Side-chain requirements for a nanobody against a DinB-like protein

A surface that mixes exposed hydrocarbon with charged groups poses a chemical dilemma: a binder must cover the greasy parts without stripping water from polar atoms that it cannot then satisfy. The target here, a DinB-like domain-containing protein from unclassified Chloroflexota, offers such a site, with leucines and phenylalanines lying among acidic side chains, largely on loops. The binder is a nanobody (VHH).

Target: MNFDVYIQVKRTGRTHAHVPDFPGCNWLADTPEIAWDRAEMSISAHLSWLRKYSLLKLPEDVSVIPCLVQRHKSCAREGNLIGFFESEREPVSTEEIPNFLDLMKCARIDLLAQVHDLPEEILHWKPEPDSWSIEETLRHVAGAERWYLTRILEPATIPHFKPCKSVWKRLEMVRAVVLDCLSMLSKVERSVVVADESGELWSARKVFRRYVEHEREHTAHTQEILELYKSSR

Starting binder: QVQLVEYGGGSVQAGGYLRLSCVASGSTSRIKYTGWYRQAPGKERELVASIYDDGSTDYADSVKGRFTISRDNAKNTVYLQMNSLKPEDTAVYYCAALKLGGGVLTYWGQGTQVTVSS

Modelled complex:
Amino acid sequence: MNFDVYIQVKRTGRTHAHVPDFPGCNWLADTPEIAWDRAEMSISAHLSWLRKYSLLKLPEDVSVIPCLVQRHKSCAREGNLIGFFESEREPVSTEEIPNFLDLMKCARIDLLAQVHDLPEEILHWKPEPDSWSIEETLRHVAGAERWYLTRILEPATIPHFKPCKSVWKRLEMVRAVVLDCLSMLSKVERSVVVADESGELWSARKVFRRYVEHEREHTAHTQEILELYKSSR
Amino acid sequence: QVQLVEYGGGSVQAGGYLRLSCVASGSTSRIKYTGWYRQAPGKERELVASIYDDGSTDYADSVKGRFTISRDNAKNTVYLQMNSLKPEDTAVYYCAALKLGGGVLTYWGQGTQVTVSS
């Protein structure tokens, strides 16, 4: 099975690889050569994640054939490898939306399984004075969800999120609004490619990918904080 | 959406041959997989043969060496050549396609009857 790989290479050689056809399938490497060497393993790991949630019905022995489609400079600021892929110009169809929402829900299940029921001590613990706690990481996840909507929706059309002290309630309330907004995207909102203030390009397809990637990235981040906490004891 | 229609089913004597066609229409870009499945009365649906976008193929052990899956991309058609047919090959044959779209979209044909008499 062919897997279309898009790579972004910084001046330093640091590389971010993506398979946009499988939203959330991405990896980092120090060089393009290392990124390419990791492609089969990274794609196979993502297929296992999809099977864990019954999101993929392929034989377990399916061949993984990475195909380099595009290699370009990052169009984002220095230190941000998030780009816009040519495949993401394709309008999102209404039949695709439930699949995107399911990926987002499964990514949230992974995040909450890491961190639910943590004691206040662990939730607020910081590895270093200038690093994030798990609670701060979760508040960032919730805060970013509105920002992703504003890439393709007029801010005035997005319901305001009521303040709440509980990060768990904040996550729940914000996600409920996000899922509702994404389920009701108009044909225009599913189809446009827009530039933000910095000239970064956005589409509905990119927004869905970023929701899944961002959640999984911070799931790994909370796991790191937990491991550091355990090691510090 | 993708629509799949199977053609080429029918009745044949044991040792005979049939060729099934699965014709895809609609939004057929990014189809990654097409498979032939069969279901005999009172049995679960089983995979018979599959073909991926890279041209690789898989077969059920019961049909290896007798059945051949192939693809014509210009016609959006996948074929199942069935040789040396046996009475146990009697089933409804279904075509299924896997398309990418926010993950995986799976489409099924209506099925075509294959009957092999002794």

All structures, and all verdicts on whether a mutation strengthens, weakens or maintains binding, come from computation rather than measurement. Numbering runs sequentially along each chain and follows no antibody scheme. Each mutant is built on the current lead, initially the starting binder, and compared with it. Mutated residues always belong to the binder, and the partners they touch to the target.

1. This mutant has tyrosine in place of Ser56, a CDR2 residue with no steady target contact. With tyrosine in place, the binder is predicted to underperform the current lead. No reliable bound structure emerges, and since the serine had no contact to lose, the cause is unclear.

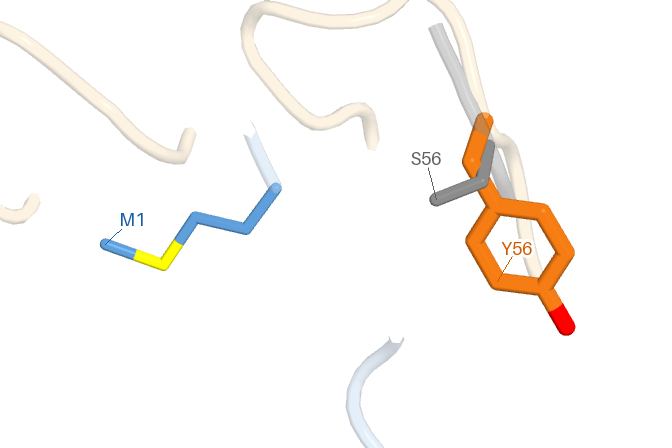
Tyrosine in place of Ser56 near target Met1, with the old side chain gray, the new one orange and target residues blue. Throughout, dashed lines are the polar contacts of just the one model drawn; the text follows the consensus of the predictions, so the two can differ.

2. Histidine is put in place of Tyr107 in CDR3, which packs against and hydrogen bonds to Glu95. Carrying histidine, the binder is expected to bind worse than the current lead. Its placement becomes uncertain, perhaps because the shorter side chain cannot reach the carboxylate.

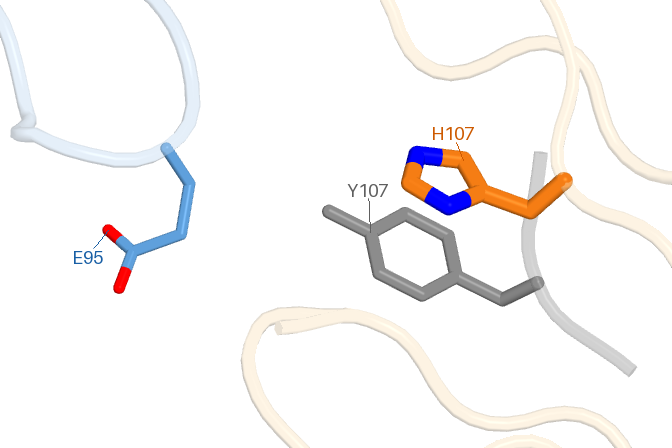
Histidine in place of Tyr107, with target Glu95.

3. Phenylalanine in place of Tyr33 is combined with tyrosine in place of Asp53. Tyr33, in CDR1, rests on Leu58; Asp53, in CDR2, lies against Met1 and Asn2 and hydrogen bonds to the Asn2 backbone. Engineered into the current lead, the pair loosens predicted binding, and no dependable complex results. Losing the aspartate's hydrogen bond is a plausible cause, but the two effects cannot be separated.

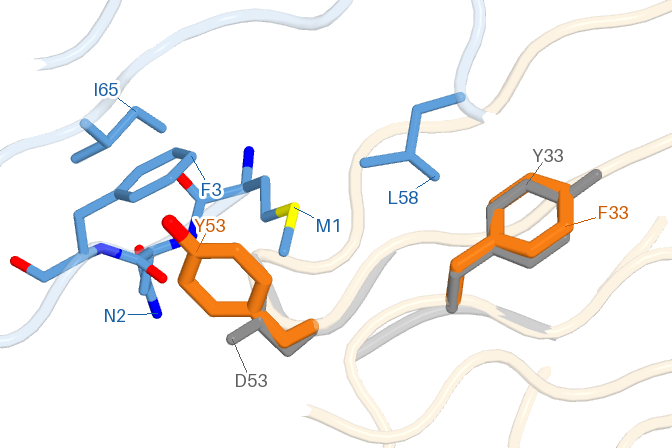
Phenylalanine in place of Tyr33 and tyrosine in place of Asp53, laid onto the earlier pose, with target Met1, Asn2, Leu58 and Ile65.

4. The mutations are aspartate in place of Lys32 and arginine in place of Leu100. The CDR1 lysine touches Met1 and hydrogen bonds to the Asn2 backbone, while the CDR3 leucine covers Asp21 and Phe22. With both in place, the binder falls behind the current lead in the predictions, and its position is unresolved. Aspartate cannot donate lysine's hydrogen bond, and arginine brings charge to a partly hydrophobic contact; either could be responsible.

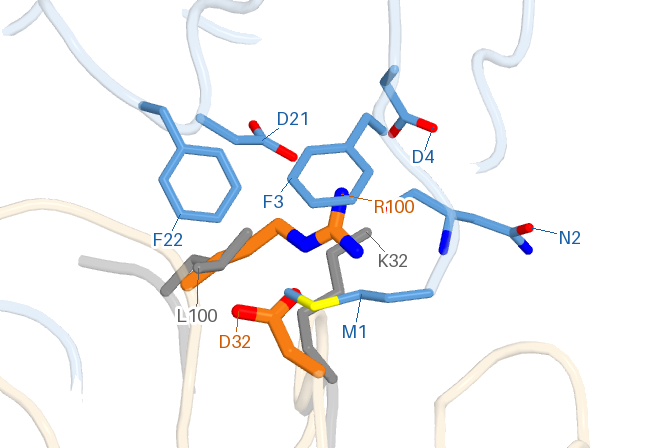
Aspartate in place of Lys32 and arginine in place of Leu100, laid onto the earlier pose, with target Met1, Asn2, Asp21 and Phe22.

5. Glutamate is introduced in place of Asp54, a CDR2 residue that hydrogen bonds to the Met1 backbone and packs against Met1 and Ile65. Carrying glutamate, the binder is computed to bind much like the current lead, which is retained. The same contacts recur, although binder Gln1 leaves target Glu95. The position apparently tolerates a longer acid.

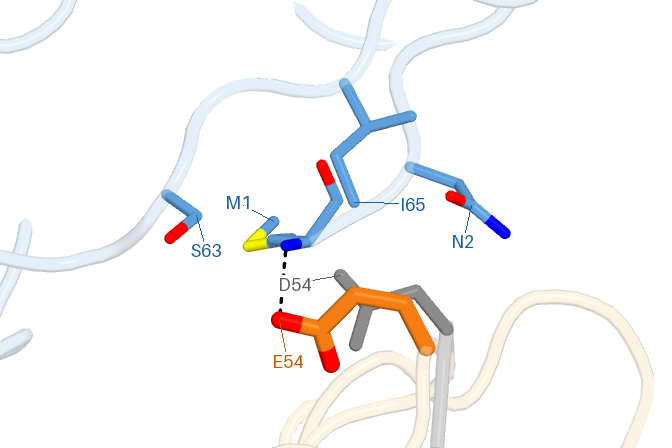
Glutamate in place of Asp54, with target Met1, Asn2, Ser63 and Ile65.

6. This CDR3 mutant has isoleucine in place of Val104 and arginine in place of Leu105. The valine touches Leu56 and bonds through its backbone to Asn99; the leucine lies on Glu95. Together the mutations loosen modelled binding. No trustworthy structure is available to explain why, and neither can be blamed individually.

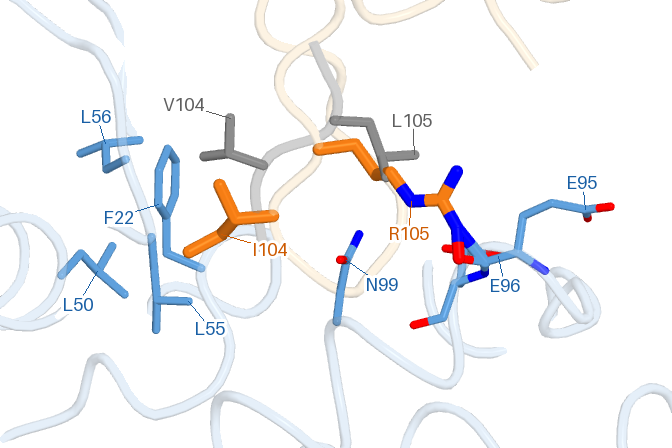
Isoleucine in place of Val104 and arginine in place of Leu105, with target Leu56, Glu95 and Asn99.

7. Histidine is tried in place of Asp58, whose CDR2 carboxylate sits close to that of target Asp61. With histidine in place, the binder is predicted to outperform the current lead by a wide margin, and it becomes the new lead. His58 only grazes Asp61, so the gain probably comes from relieving charge repulsion more than from any new attraction.

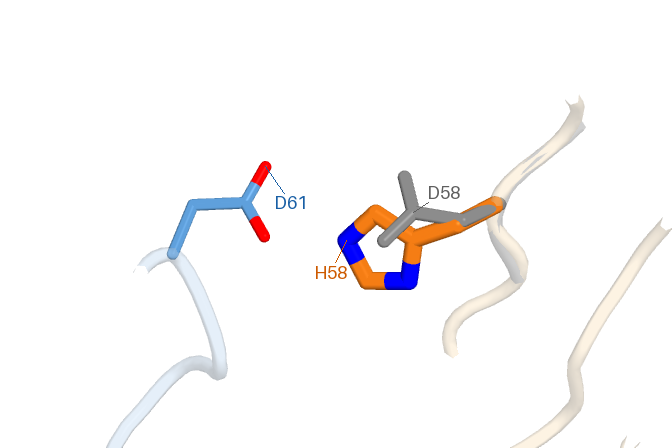
Histidine in place of Asp58, with target Asp61.

8. Lysine in place of Leu100 is paired with methionine in place of Gly103. In the current lead, the leucine packs against Met1, Asp21 and Phe22, and the glycine brushes Asp21 and Pro23. Carrying both, the binder is expected to bind far worse, with no well-defined complex. Lysine may suit the leucine's nonpolar partners poorly, or methionine may crowd the CDR3 loop.

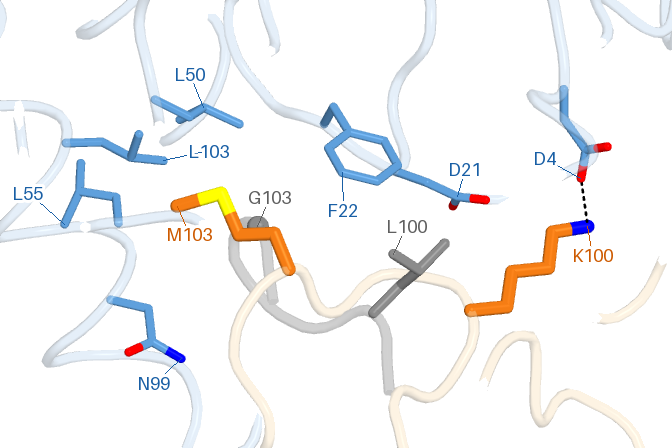
Lysine in place of Leu100 and methionine in place of Gly103, with target Asp21, Phe22, Leu55 and Asn99.

9. Tryptophan is put in place of Val104, which now touches Phe22 and Leu56 and keeps its backbone bond to Asn99. Engineered into the current lead, the mutation tightens predicted binding and is carried forward alongside His58. Trp104 packs against Met1, Leu56 and Leu58 and hydrogen bonds to the Lys57 backbone. The indole likely covers more hydrophobic surface than valine can, while also supplying a polar donor.

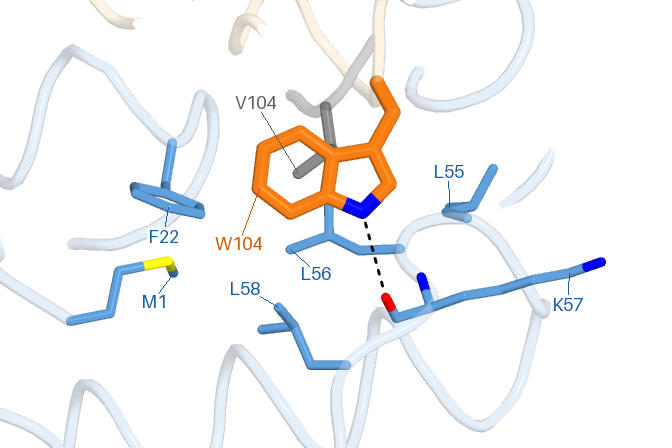
Tryptophan in place of Val104, with target Met1, Phe22, Leu56, Lys57 and Leu58.

10. This mutant has arginine in place of Gly101, a CDR3 residue whose backbone hydrogen bonds to Asn99. With arginine in place, the binder roughly matches the current lead computationally, and the mutation is not kept. The binder shifts, and Arg101 forms a salt bridge with Glu90 and a backbone bond to Arg205. Meanwhile binder Arg30 exchanges target Glu90 for Asp4, and binder Lys32 loses its bond to Asn2, so gains and losses may cancel.

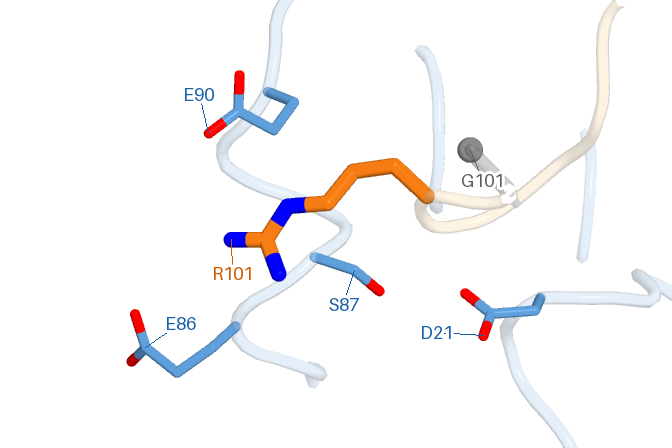
Arginine in place of Gly101, with the old binder laid onto the new pose and target Asp21, Glu86, Ser87 and Glu90.

11. Alanine is introduced in place of Asp53, which still contacts Met1 and Asn2 and bonds to the Asn2 backbone. Carrying alanine, the binder is predicted to bind far worse than the current lead and finds no convincing placement. Because alanine adds no bulk, the result suggests that the carboxylate itself matters.

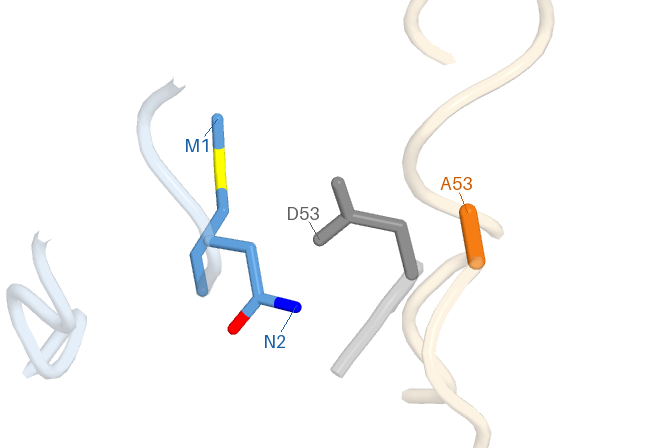
Alanine in place of Asp53, with target Met1 and Asn2.

12. Histidine in place of Tyr107 is now tested with His58 and Trp104 present, where the tyrosine still hydrogen bonds to Glu95. The mutation greatly loosens computed binding, again leaving the complex ill defined. Agreement across two backgrounds suggests that imidazole cannot stand in for the longer phenol.

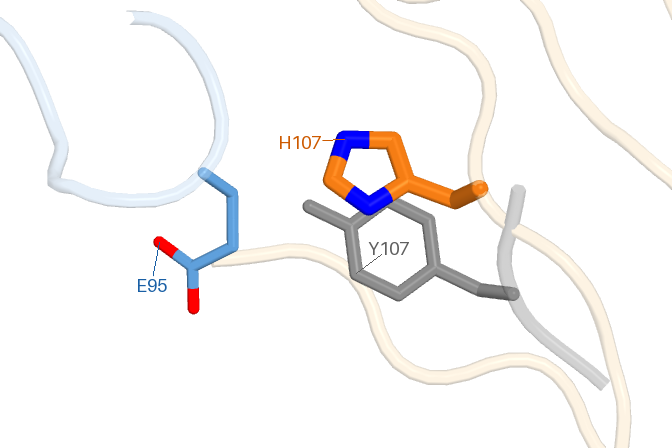
Histidine in place of Tyr107, with target Glu95.

13. Serine is tried in place of Arg30. This CDR1 arginine forms salt bridges with Asp21 and Glu90 and bonds to the Ser87 backbone, though it also lies near the like charge of Arg205. With serine in place, the binder is expected to underperform the current lead badly. No credible bound arrangement remains; the lost salt bridges presumably outweigh any relief from repulsion.

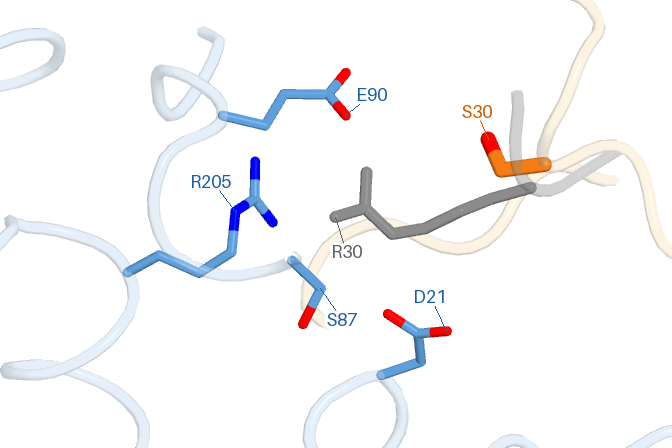
Serine in place of Arg30, with target Asp21, Ser87, Glu90 and Arg205.

14. This mutant has phenylalanine in place of both Asp53, the partner of Met1 and Asn2, and Gly103, which now skims Leu55, Leu56 and Asn99. Carrying both rings, the binder is modelled to bind far worse than the current lead. In a shifted complex, Phe103 packs against Pro23, Asn99, Phe100 and Leu103, but Phe53 holds no steady contact and binder Lys32 lets go of Met1 and Asn2. The new packing seemingly cannot offset this loss at the target's N-terminus, although Phe103 is not assessed alone.

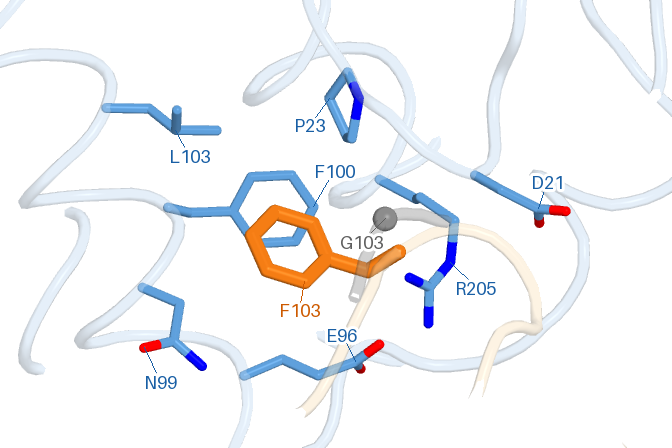
Phenylalanine in place of Gly103, with the old binder laid onto the new pose and target Pro23, Asn99, Phe100 and Leu103.

15. Leucine is put in place of Asp53, beside Met1 and Asn2. Engineered into the current lead, the mutation sharply loosens predicted binding and yields no reliable structure. Leucine resembles aspartate in shape but cannot accept a hydrogen bond, which reinforces the inference that this position needs the carboxylate's chemistry.

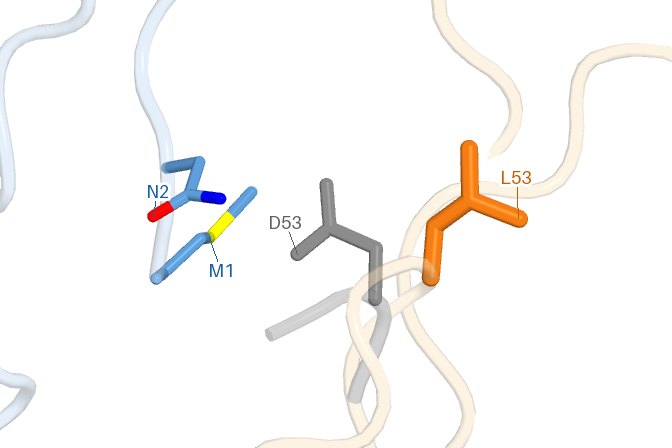
Leucine in place of Asp53, with target Met1 and Asn2.

16. Threonine in place of Tyr52 is combined with arginine in place of Leu105. The CDR2 tyrosine lies on Met1 and Pro59, and the leucine on Glu95. With both in place, the binder is predicted to outperform the current lead and succeeds it. Thr52 retains Met1, and Arg105 packs against Glu95 without forming a salt bridge. The binder shifts, bringing its Tyr33 onto target Leu58 and Pro59 and moving its Arg30 from Glu90 to Asp4, away from Arg205. The smaller threonine may permit this reseating, and arginine may suit its acidic neighbour, but neither can be credited separately.

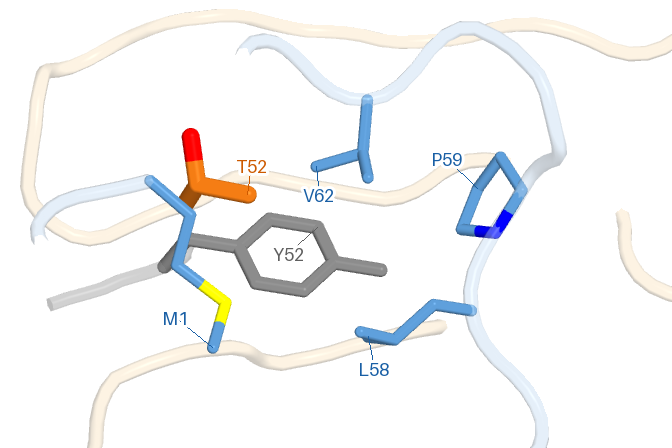
Threonine in place of Tyr52, with target Met1, Leu58, Pro59 and Val62.

17. Tryptophan is introduced in place of Leu100, which rests on Asp21 and Phe22. Carrying tryptophan, the binder is expected to bind far worse than the current lead, and its placement is uncertain. The indole may be too large; with the earlier arginine and lysine mutants, each confounded by a second mutation, this suggests a preference for a compact nonpolar residue.

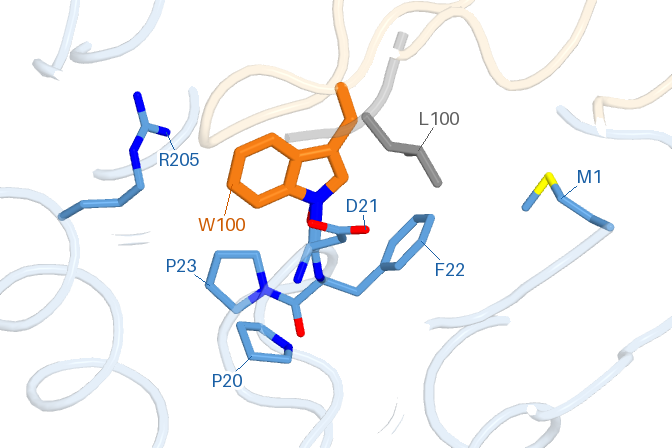
Tryptophan in place of Leu100, with target Pro20, Asp21, Phe22 and Pro23.

The best design overall is mutant 16, which carries Thr52, His58, Trp104 and Arg105. It is predicted to bind far better than the starting nanobody, through a confidently modelled interface.

Final binder: QVQLVEYGGGSVQAGGYLRLSCVASGSTSRIKYTGWYRQAPGKERELVASITDDGSTHYADSVKGRFTISRDNAKNTVYLQMNSLKPEDTAVYYCAALKLGGGWRTYWGQGTQVTVSS

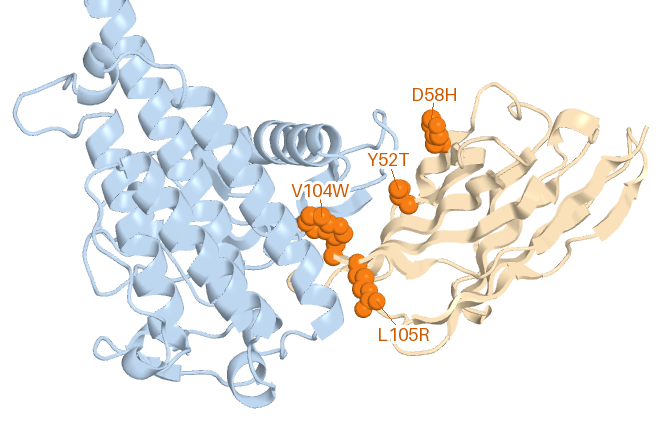
The final complex, with the target pale blue, the binder pale orange and side chains that differ from the start as orange spheres.

The predictions favor a binder that pairs one large hydrophobic anchor with well-matched polar groups. In the final model the anchor is Trp104, settled among target Phe22, Pro23, Leu50, Leu55, Leu56, Asn99 and Leu103, with Leu100 covering Phe22 nearby. The backbone of binder residues 101 to 104 hydrogen bonds to target Asp21, and Arg30 bridges Asp21 and Asp4. At the target's N-terminus, the models favor aspartate at binder position 53 and either acid at 54. Histidine suits position 58, where it now packs on target Pro59 and hydrogen bonds to Asp61, and Thr52 and Arg105 are supported as a pair. Tyrosine is preferred to histidine at 107, although its contact with Glu95 is absent from the final model.

The predictions argue against an acid facing target Asp61, a nonpolar residue at binder position 53, loss of the arginine at 30, and added bulk such as tyrosine at 56 or tryptophan at 100.